# Designing a minibinder for a pentapeptide repeat protein

The target is a pentapeptide repeat-containing protein from Okeania.

Target sequence: MAKIHTNQKLIPTTTACTTINTNTSKAKTSTIKYDFEVSPYRGELTQKNYYGSFSFNCSELTGNGVELIKIDNFDFRFLGIDYGKTDLLFAEAVFRDGDFLGLTASGADFSFICGFFNLSEASFAYNVNCSFGAANVTFSLRKVTNDNFATVFTPEPNILMKVLV

Starting binder sequence: MEEEEEKKEAKIEMLEEVLEALEEVSSARELLEVIKNNPYVILLLPEEKKEEITELIKILRSDPSDEEFEEAASRIRELLEERLEEVESE

Co-folded model of the target and the binder:
């Protein structure tokens, strides 16, 4: 039972996830971690940015069509409060034909909206005392310094920059 | 109490603005653009409906058939209209 619970519902077909599985005979960590930056452009919070991270298991991604993958972790400090996954009504990483489109997630007073066709469309909406606002969201693959995945996440800088823009 | 009336009016204005924009929508891409320009529309809905509208958005961005588009668009409009009535009754 050491193999355990790779209780995987996803087939790994994204470029980053596929590379991880191809380079590792056992997907000890099919976990992908993203850092994100929330940059308000509308509403009362436009003076500063907010930061967080999340992770998910990518082993069941197929690379075909729109896929939503439940996240494993969520850490977001917003307006002085630390939010975790249990503070969200739902939270999924979204892919279209193997391309990451961002996070779709909702708490009581904020929502992440994934990109529709590309990652640059990803956004965030918030409510502060019924003052509604909006933000851009950018995502960065976190460099993993353990034994499996750091350089695999950015196989071509030019491609990654196009996705992130 | 003036604060509560201002909050109610803000919700009404936002809902009406989105519903008005939806009147001119004829494709999934146009509907998605309305949502992109009004991302807080999800926060305007009750908690139990936020997951539903997210699923409708998934349909819209998955190259829907004309029938799938019409069903999703109609349901999104219905959700927002029901919400507007709820807010007006508060």
């Amino acid at each position: 039972m050491a193999k355990i619970h790779t209780n995987q519902k996803l087939i790994p077909t994204t470029t980053a996830c596929t590379t991880i599985n191809t380079n590792t005979s056992k997907a000890k960590t099919s976990t992908i971690k993203y850092d994100f930056e929330v940059s308000p452009y509308r509403g009362e919070l436009t003076q500063k940015n907010y930061y967080g991270s999340f992770s998910f298991n990518c082993s069941e991604l197929t690379g075909n069509g729109v896929e939503l993958i439940k996240i494993d972790n969520f850490d977001f400090r917003f307006l002085g409060i630390d939010y975790g996954k249990t503070d969200l009504l739902f939270a999924e990483a979204v892919f279209r034909d193997g391309d990451f489109l961002g996070l779709t997630a909702s708490g009581a007073d904020f929502s992440f909206i994934c990109g529709f066709f590309n990652l640059s469309e990803a956004s965030f909406a918030y409510n502060v005392n019924c003052s509604f606002g909006a933000a851009n969201v950018t995502f960065s693959l976190r460099k993993v310094t353990n034994d499996n995945f750091a350089t695999v996440f950015t196989p071509e800088p030019n491609i990654l920059m196009k996705v992130l823009v | 109490m003036e604060e509560e009336e201002e909050k109610k009016e803000a919700k009404i204005e936002m809902l009406e603005e989105v519903l008005e924009a939806l009147e001119e929508v004829s494709s999934a891409r146009e509907l998605l653009e309305v949502i992109k320009n009004n991302p807080y529309v999800i926060l305007l809905l009750p908690e139990e409906k936020k997951e539903e509208i997210t699923e409708l958005i998934k349909i819209l961005r998955s190259d829907p058939s004309d029938e799938e588009f019409e069903e999703a668009a109609s349901r999104i409009r219905e959700l927002l209209e029901e919400r507007l009535e709820e807010v007006e009754s508060e």

All structures here are predicted, and every verdict on binding is computed from them rather than measured.

## Lysine 7 to histidine and glutamate 51 to aspartate

Do these binder changes give the target a stronger partner than the parent, meaning the best design so far? No, a much weaker one is predicted.

In the parent, Lys7 in helix 1 lies against target Cys130, and Glu51 in helix 4 against target Phe90. Both replacements are shorter and may fall short of those residues, but the variant cannot be placed reliably on the target, so neither can be singled out.

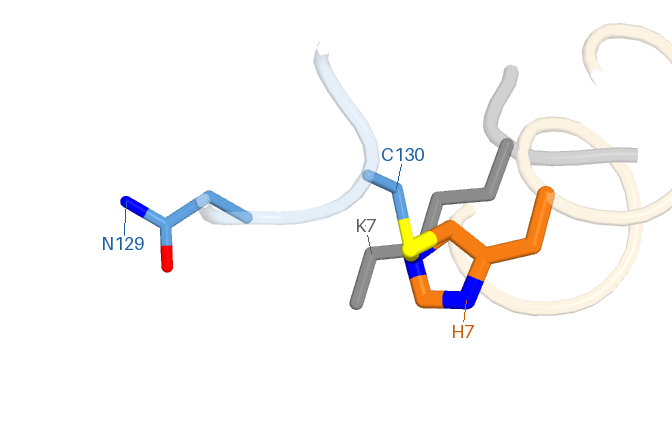
Lysine 7 to histidine near target Asn129 and Cys130, with the old side chain gray, the new one orange and target residues blue. These views use one predicted model apiece and draw its polar contacts as dashes; the description keeps to bonds found in a majority of the models.

## Alanine 10 to tyrosine and isoleucine 35 to methionine

Does this variant enhance binding? No, it sharply reduces predicted binding.

The binder's Ala10 only grazes target Cys130, while its Ile35, in helix 2, rests on target Phe116. The variant has no trustworthy bound structure. Tyrosine may be too bulky, or flexible methionine may support the ring less well than branched isoleucine.

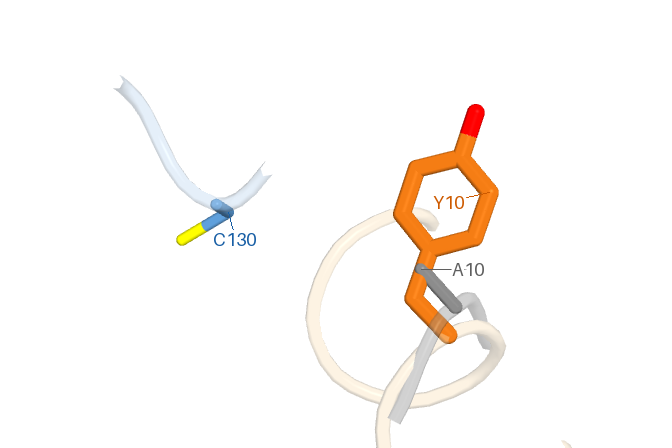
Alanine 10 to tyrosine, with target Cys130.

## Threonine 54 to leucine

With leucine in place of threonine 54, does the binder attach better? No, it is predicted to attach far less well.

The binder's Thr54, in helix 4, meets target Phe90 and Thr104. Leucine is larger and lacks the hydroxyl, and with it the binder finds no convincing position. The site may be too tight for extra hydrophobic bulk.

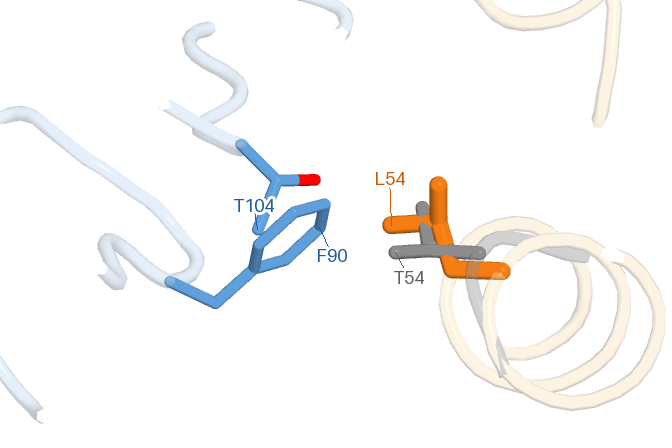
Threonine 54 to leucine, with target Phe90 and Thr104.

## Asparagine 37 to aspartate

Suppose the binder's asparagine 37 becomes aspartate. What happens to binding? It is predicted to improve.

This helix 2 position makes only glancing contact with target Arg42, before and after, so the contacts do not explain the gain. A negative charge might be drawn to the arginine from a distance. This variant becomes the parent.

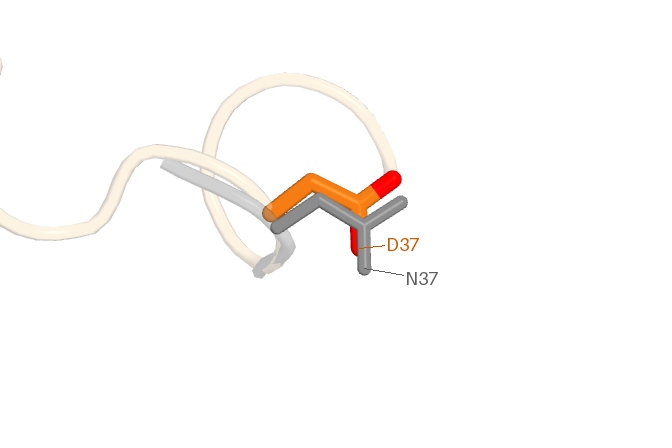
Asparagine 37 to aspartate, with no target residue close enough to be drawn.

## Leucine 43 to tyrosine

How does changing leucine 43 to tyrosine affect the interaction? It greatly weakens it in the prediction.

The binder's Leu43, in helix 3, nestles among target Asp109, Phe110, Ala125, Tyr126 and Phe132. With tyrosine, no dependable complex emerges. A long, flat ring probably fits poorly where compact leucine sits. The parent stays.

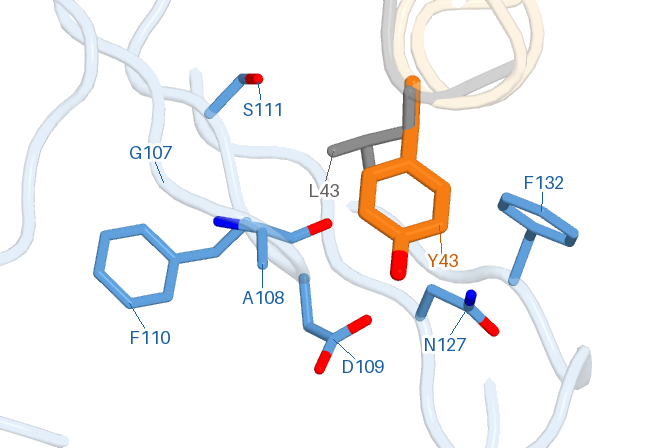
Leucine 43 to tyrosine, laid onto the parent's pose, with target Asp109, Phe110, Phe132 and their neighbors.

## Leucine 32 to valine and isoleucine 57 to valine

Do these two valines make the binder a stronger partner? No, a far weaker one is expected.

Binder Leu32, in helix 2, and Ile57, in helix 4, both press against target Phe116, and Leu32 also reaches Phe117. Each change removes a carbon, which could loosen the hydrophobic fit around Phe116. The variant's placement is too uncertain to confirm this or apportion the loss.

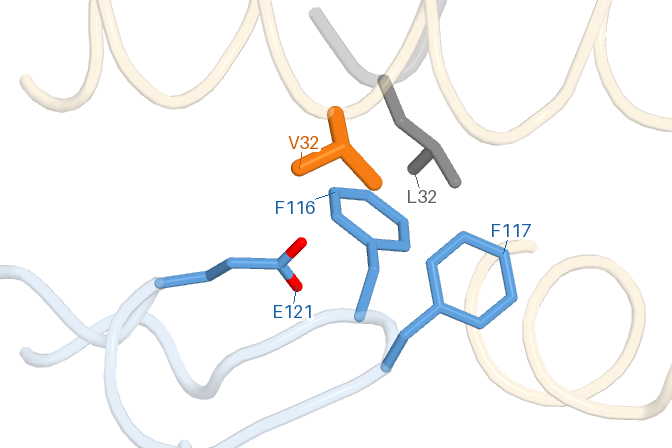
Leucine 32 to valine, with target Phe116, Phe117 and Glu121.

## Proline 39 to lysine and arginine 61 to tryptophan

Does this pair of changes enhance binding? No, computed binding falls steeply.

Binder Pro39, in helix 3, skims target Ile113, Ser123, Ala125 and Ala134, while Arg61, in helix 4, lies along target Phe116 and Phe117. The variant yields no reliable arrangement. Lysine may bring charge to a largely nonpolar patch, or rigid tryptophan may not fit where arginine can bend.

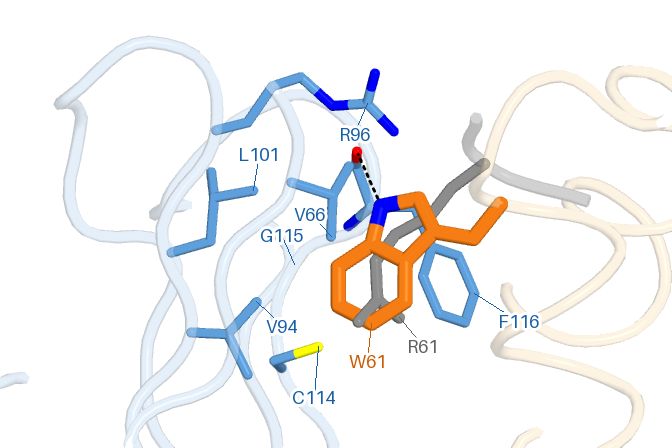
Arginine 61 to tryptophan, with target Val66, Arg96, Phe116 and their neighbors.

## Isoleucine 42 to methionine

After isoleucine 42 becomes methionine, does the binder attach better? No, its modelled attachment is much poorer.

The binder's Ile42, in helix 3, sits against target Ser111, whereas methionine only brushes Ser111 and Ile113. Binder Leu43 also loses contact with target Asp109, and binder Lys50 loses its hydrogen bond to the backbone of target Gly107. Branched isoleucine may help seat this whole stretch.

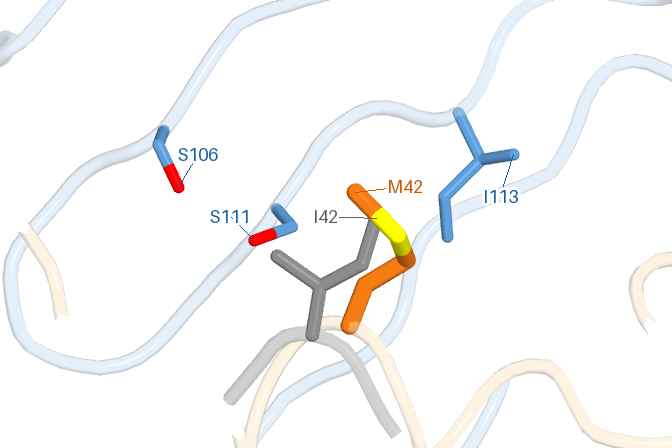
Isoleucine 42 to methionine, with target Ser106, Ser111 and Ile113.

## Leucine 32 to tryptophan and lysine 50 to threonine

Suppose both changes enter the binder. What happens to binding? It is predicted to weaken greatly.

Tryptophan may crowd target Phe116 and Phe117, where binder Leu32 fits, and threonine is probably too short to keep Lys50's hydrogen bond to target Gly107. With no credible bound structure, both explanations remain open.

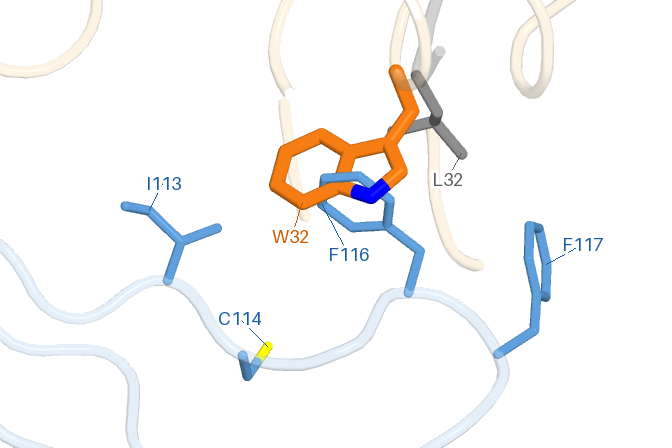
Leucine 32 to tryptophan, laid onto the parent's pose, with target Ile113, Cys114, Phe116 and Phe117.

## Methionine 14 to isoleucine and tyrosine 40 to leucine

How do these changes affect the interaction? They are expected to weaken it severely.

Binder Met14, in helix 1, and Tyr40, in helix 3, both lean on target Phe132. The replacements are hydrophobic but have less reach, and leucine gives up the aromatic ring. Either could leave Phe132 poorly covered, though the modelled complex is too uncertain to tell.

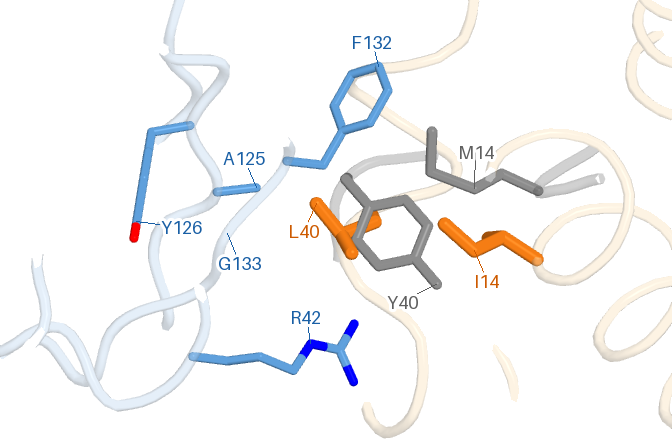
Tyrosine 40 to leucine and methionine 14 to isoleucine, with target Arg42, Ala125, Tyr126, Phe132 and Gly133.

## Lysine 58 to arginine and arginine 61 to methionine

Do these changes in helix 4 give the target a stronger partner? Yes, a much stronger one is predicted.

Binder Lys58 touches target Val66 and Leu68, and arginine keeps only Leu68. At binder position 61, methionine keeps Phe116 and gives up Phe117, but adds Val66, Cys114 and a backbone hydrogen bond to target Arg96. An uncharged, flexible side chain plausibly suits this hydrophobic patch and avoids repelling Arg96, although the two changes are not tested apart.

Elsewhere, binder Lys36 gains contact with target Glu121, and binder Thr54 with target Thr104. The gain comes despite the loss of Lys50's hydrogen bond to Gly107 and of the salt bridge between binder Asp63 and target Arg96. Both changes join Asp37 in the new parent.

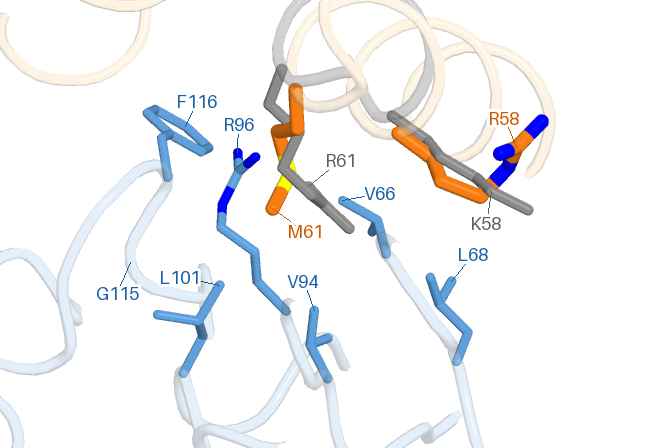
Arginine 61 to methionine and lysine 58 to arginine, with target Val66, Leu68, Arg96, Phe116 and their neighbors.

## Proline 39 to glutamate and glutamate 47 to leucine

Does this variant enhance binding? No, it reduces predicted binding.

Where binder Pro39 makes only light contact, glutamate rests against target Ile113 and hydrogen-bonds to Ser123. Binder position 47, in helix 4, touches target Leu89 with either side chain. Meanwhile, binder Lys36 trades its salt bridge with target Glu121 for a hydrogen bond to that residue's backbone. That trade, or the cost of partly burying a charge, may outweigh the new contacts. The parent stays.

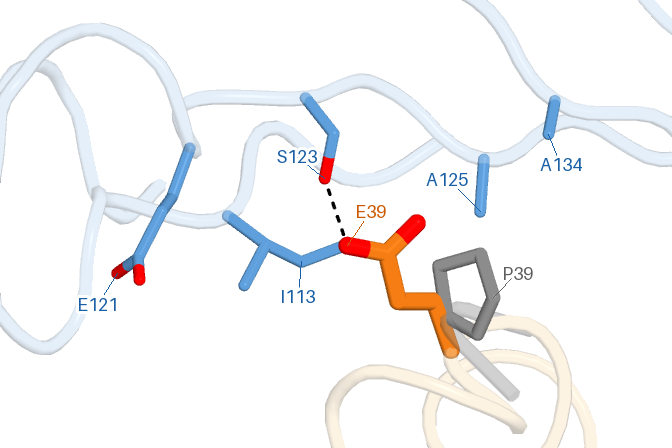
Proline 39 to glutamate, with target Ile113, Glu121, Ser123, Ala125 and Ala134.

## Leucine 32 to tyrosine and leucine 43 to methionine

With these two leucines replaced, does the binder attach better? No, it is predicted to attach far less well.

Binder Tyr32 keeps target Phe116 but swaps Phe117 for Glu121, hydrogen-bonding to its backbone. Binder Met43 retains leucine's neighbors except target Tyr126. The salt bridge to Glu121 passes from binder Lys36 to Arg29, and binder Pro39 settles against target Ala125. However, binder Ile35 and Ile57 both lose Phe116, which suggests that the new contacts do not make up for disturbed hydrophobic packing.

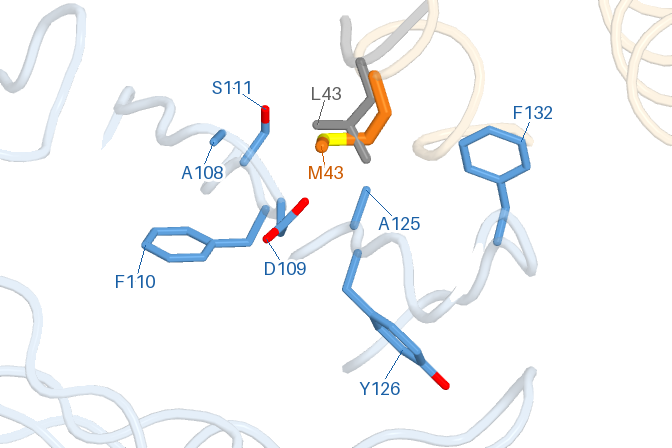
Leucine 43 to methionine, with target Phe110, Ala125, Tyr126, Phe132 and their neighbors.

## Serine 62 to aspartate

Suppose the binder's serine 62 becomes aspartate. What happens to binding? Little change is predicted.

Serine, in a loop after helix 4, just reaches target Val66. Aspartate contacts Gly65 and Val66 and hydrogen-bonds to the Val66 backbone. That bond may merely replace one made with water. The change is not kept.

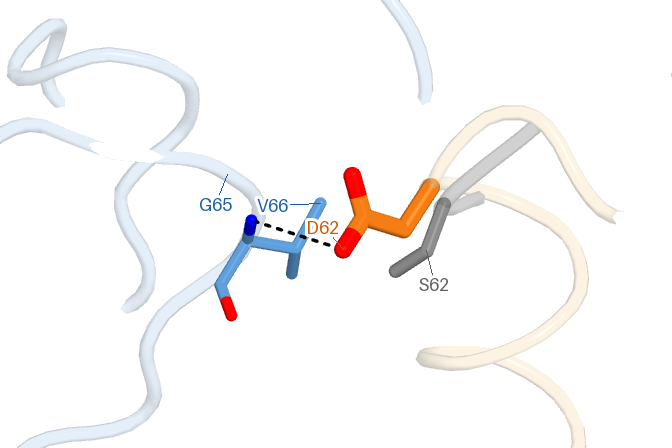
Serine 62 to aspartate, with target Gly65 and Val66.

## Leucine 43 to phenylalanine

How does changing leucine 43 to phenylalanine affect the interaction? It weakens it greatly in the prediction.

The ring keeps target Asp109, Phe110, Ala125 and Phe132 but loses Ser111 and Tyr126, while binder Lys50 picks up target Leu89. Since phenylalanine lacks tyrosine's hydroxyl and also fares badly, this site seems to select for leucine's shape as well as hydrophobicity.

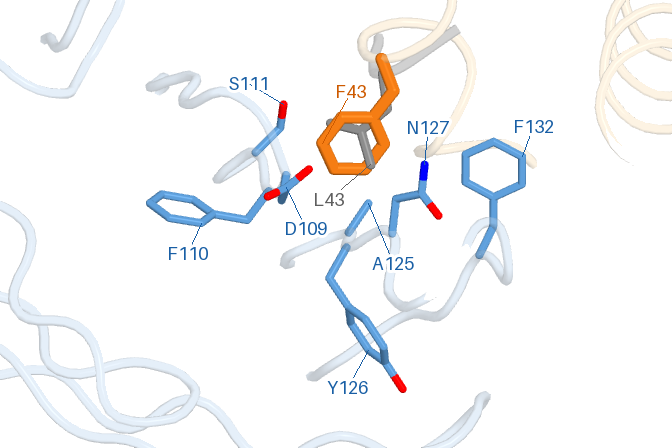
Leucine 43 to phenylalanine, with target Phe110, Ser111, Tyr126, Phe132 and their neighbors.

## Leucine 44 to histidine and methionine 61 to tryptophan

Do these changes give the target a stronger partner? No, a far weaker one is expected.

The variant cannot be positioned with any certainty. Histidine puts a polar ring where binder Leu44 meets target Phe132, and tryptophan may overfill Met61's place among target Val66, Cys114 and Phe116. Both Trp61 variants fare badly, but each carries a second change.

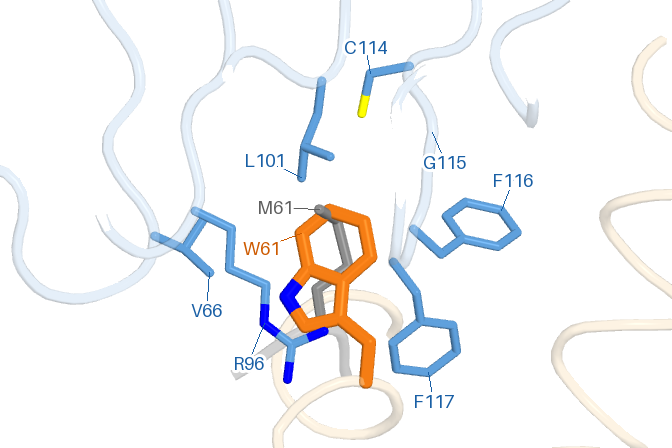
Methionine 61 to tryptophan, with target Val66, Arg96, Cys114, Phe116 and their neighbors.

## The final design

The best design carries asparagine 37 to aspartate, lysine 58 to arginine and arginine 61 to methionine. Its interface is modelled with confidence, and it is predicted to bind far better than the starting binder.

Final binder sequence: MEEEEEKKEAKIEMLEEVLEALEEVSSARELLEVIKDNPYVILLLPEEKKEEITELIRILMSDPSDEEFEEAASRIRELLEERLEEVESE

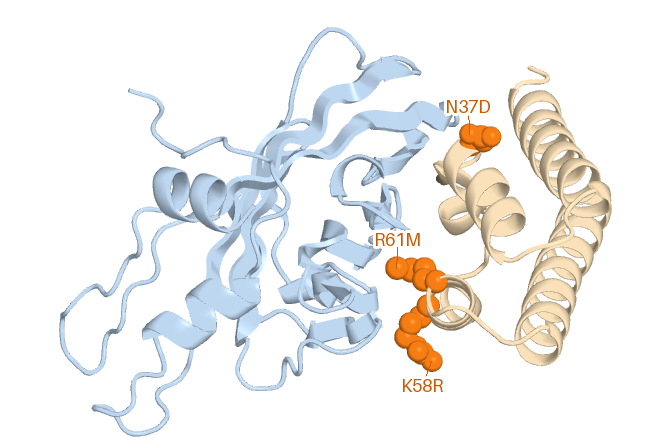
The final complex, with the target pale blue, the binder pale orange and the side chains that differ from the start as orange spheres.

## What this target wants from a binder

The predictions favor closely fitted, mostly hydrophobic side chains around two target rings. Phe116 is held by binder Leu32, Ile35, Ile57 and Met61, and Phe132 by binder Met14, Tyr40, Leu43 and Leu44. Single changes give the clearest support for compact leucine at 43, branched isoleucine at 42 and small threonine at 54, beside target Phe90 and Thr104.

They also favor flexible, uncharged methionine at binder position 61 together with arginine at 58, and aspartate at 37. Binder Lys36 adds a salt bridge to target Glu121, though its worth is not isolated.

The predictions argue against aromatic rings at binder position 43, methionine at 42 and leucine at 54. On the weaker evidence of paired changes, avoid resizing Leu32, putting tryptophan at 61, charging position 39 or shortening the side chains around the two target rings. An added hydrogen bond is not enough by itself to improve predicted binding.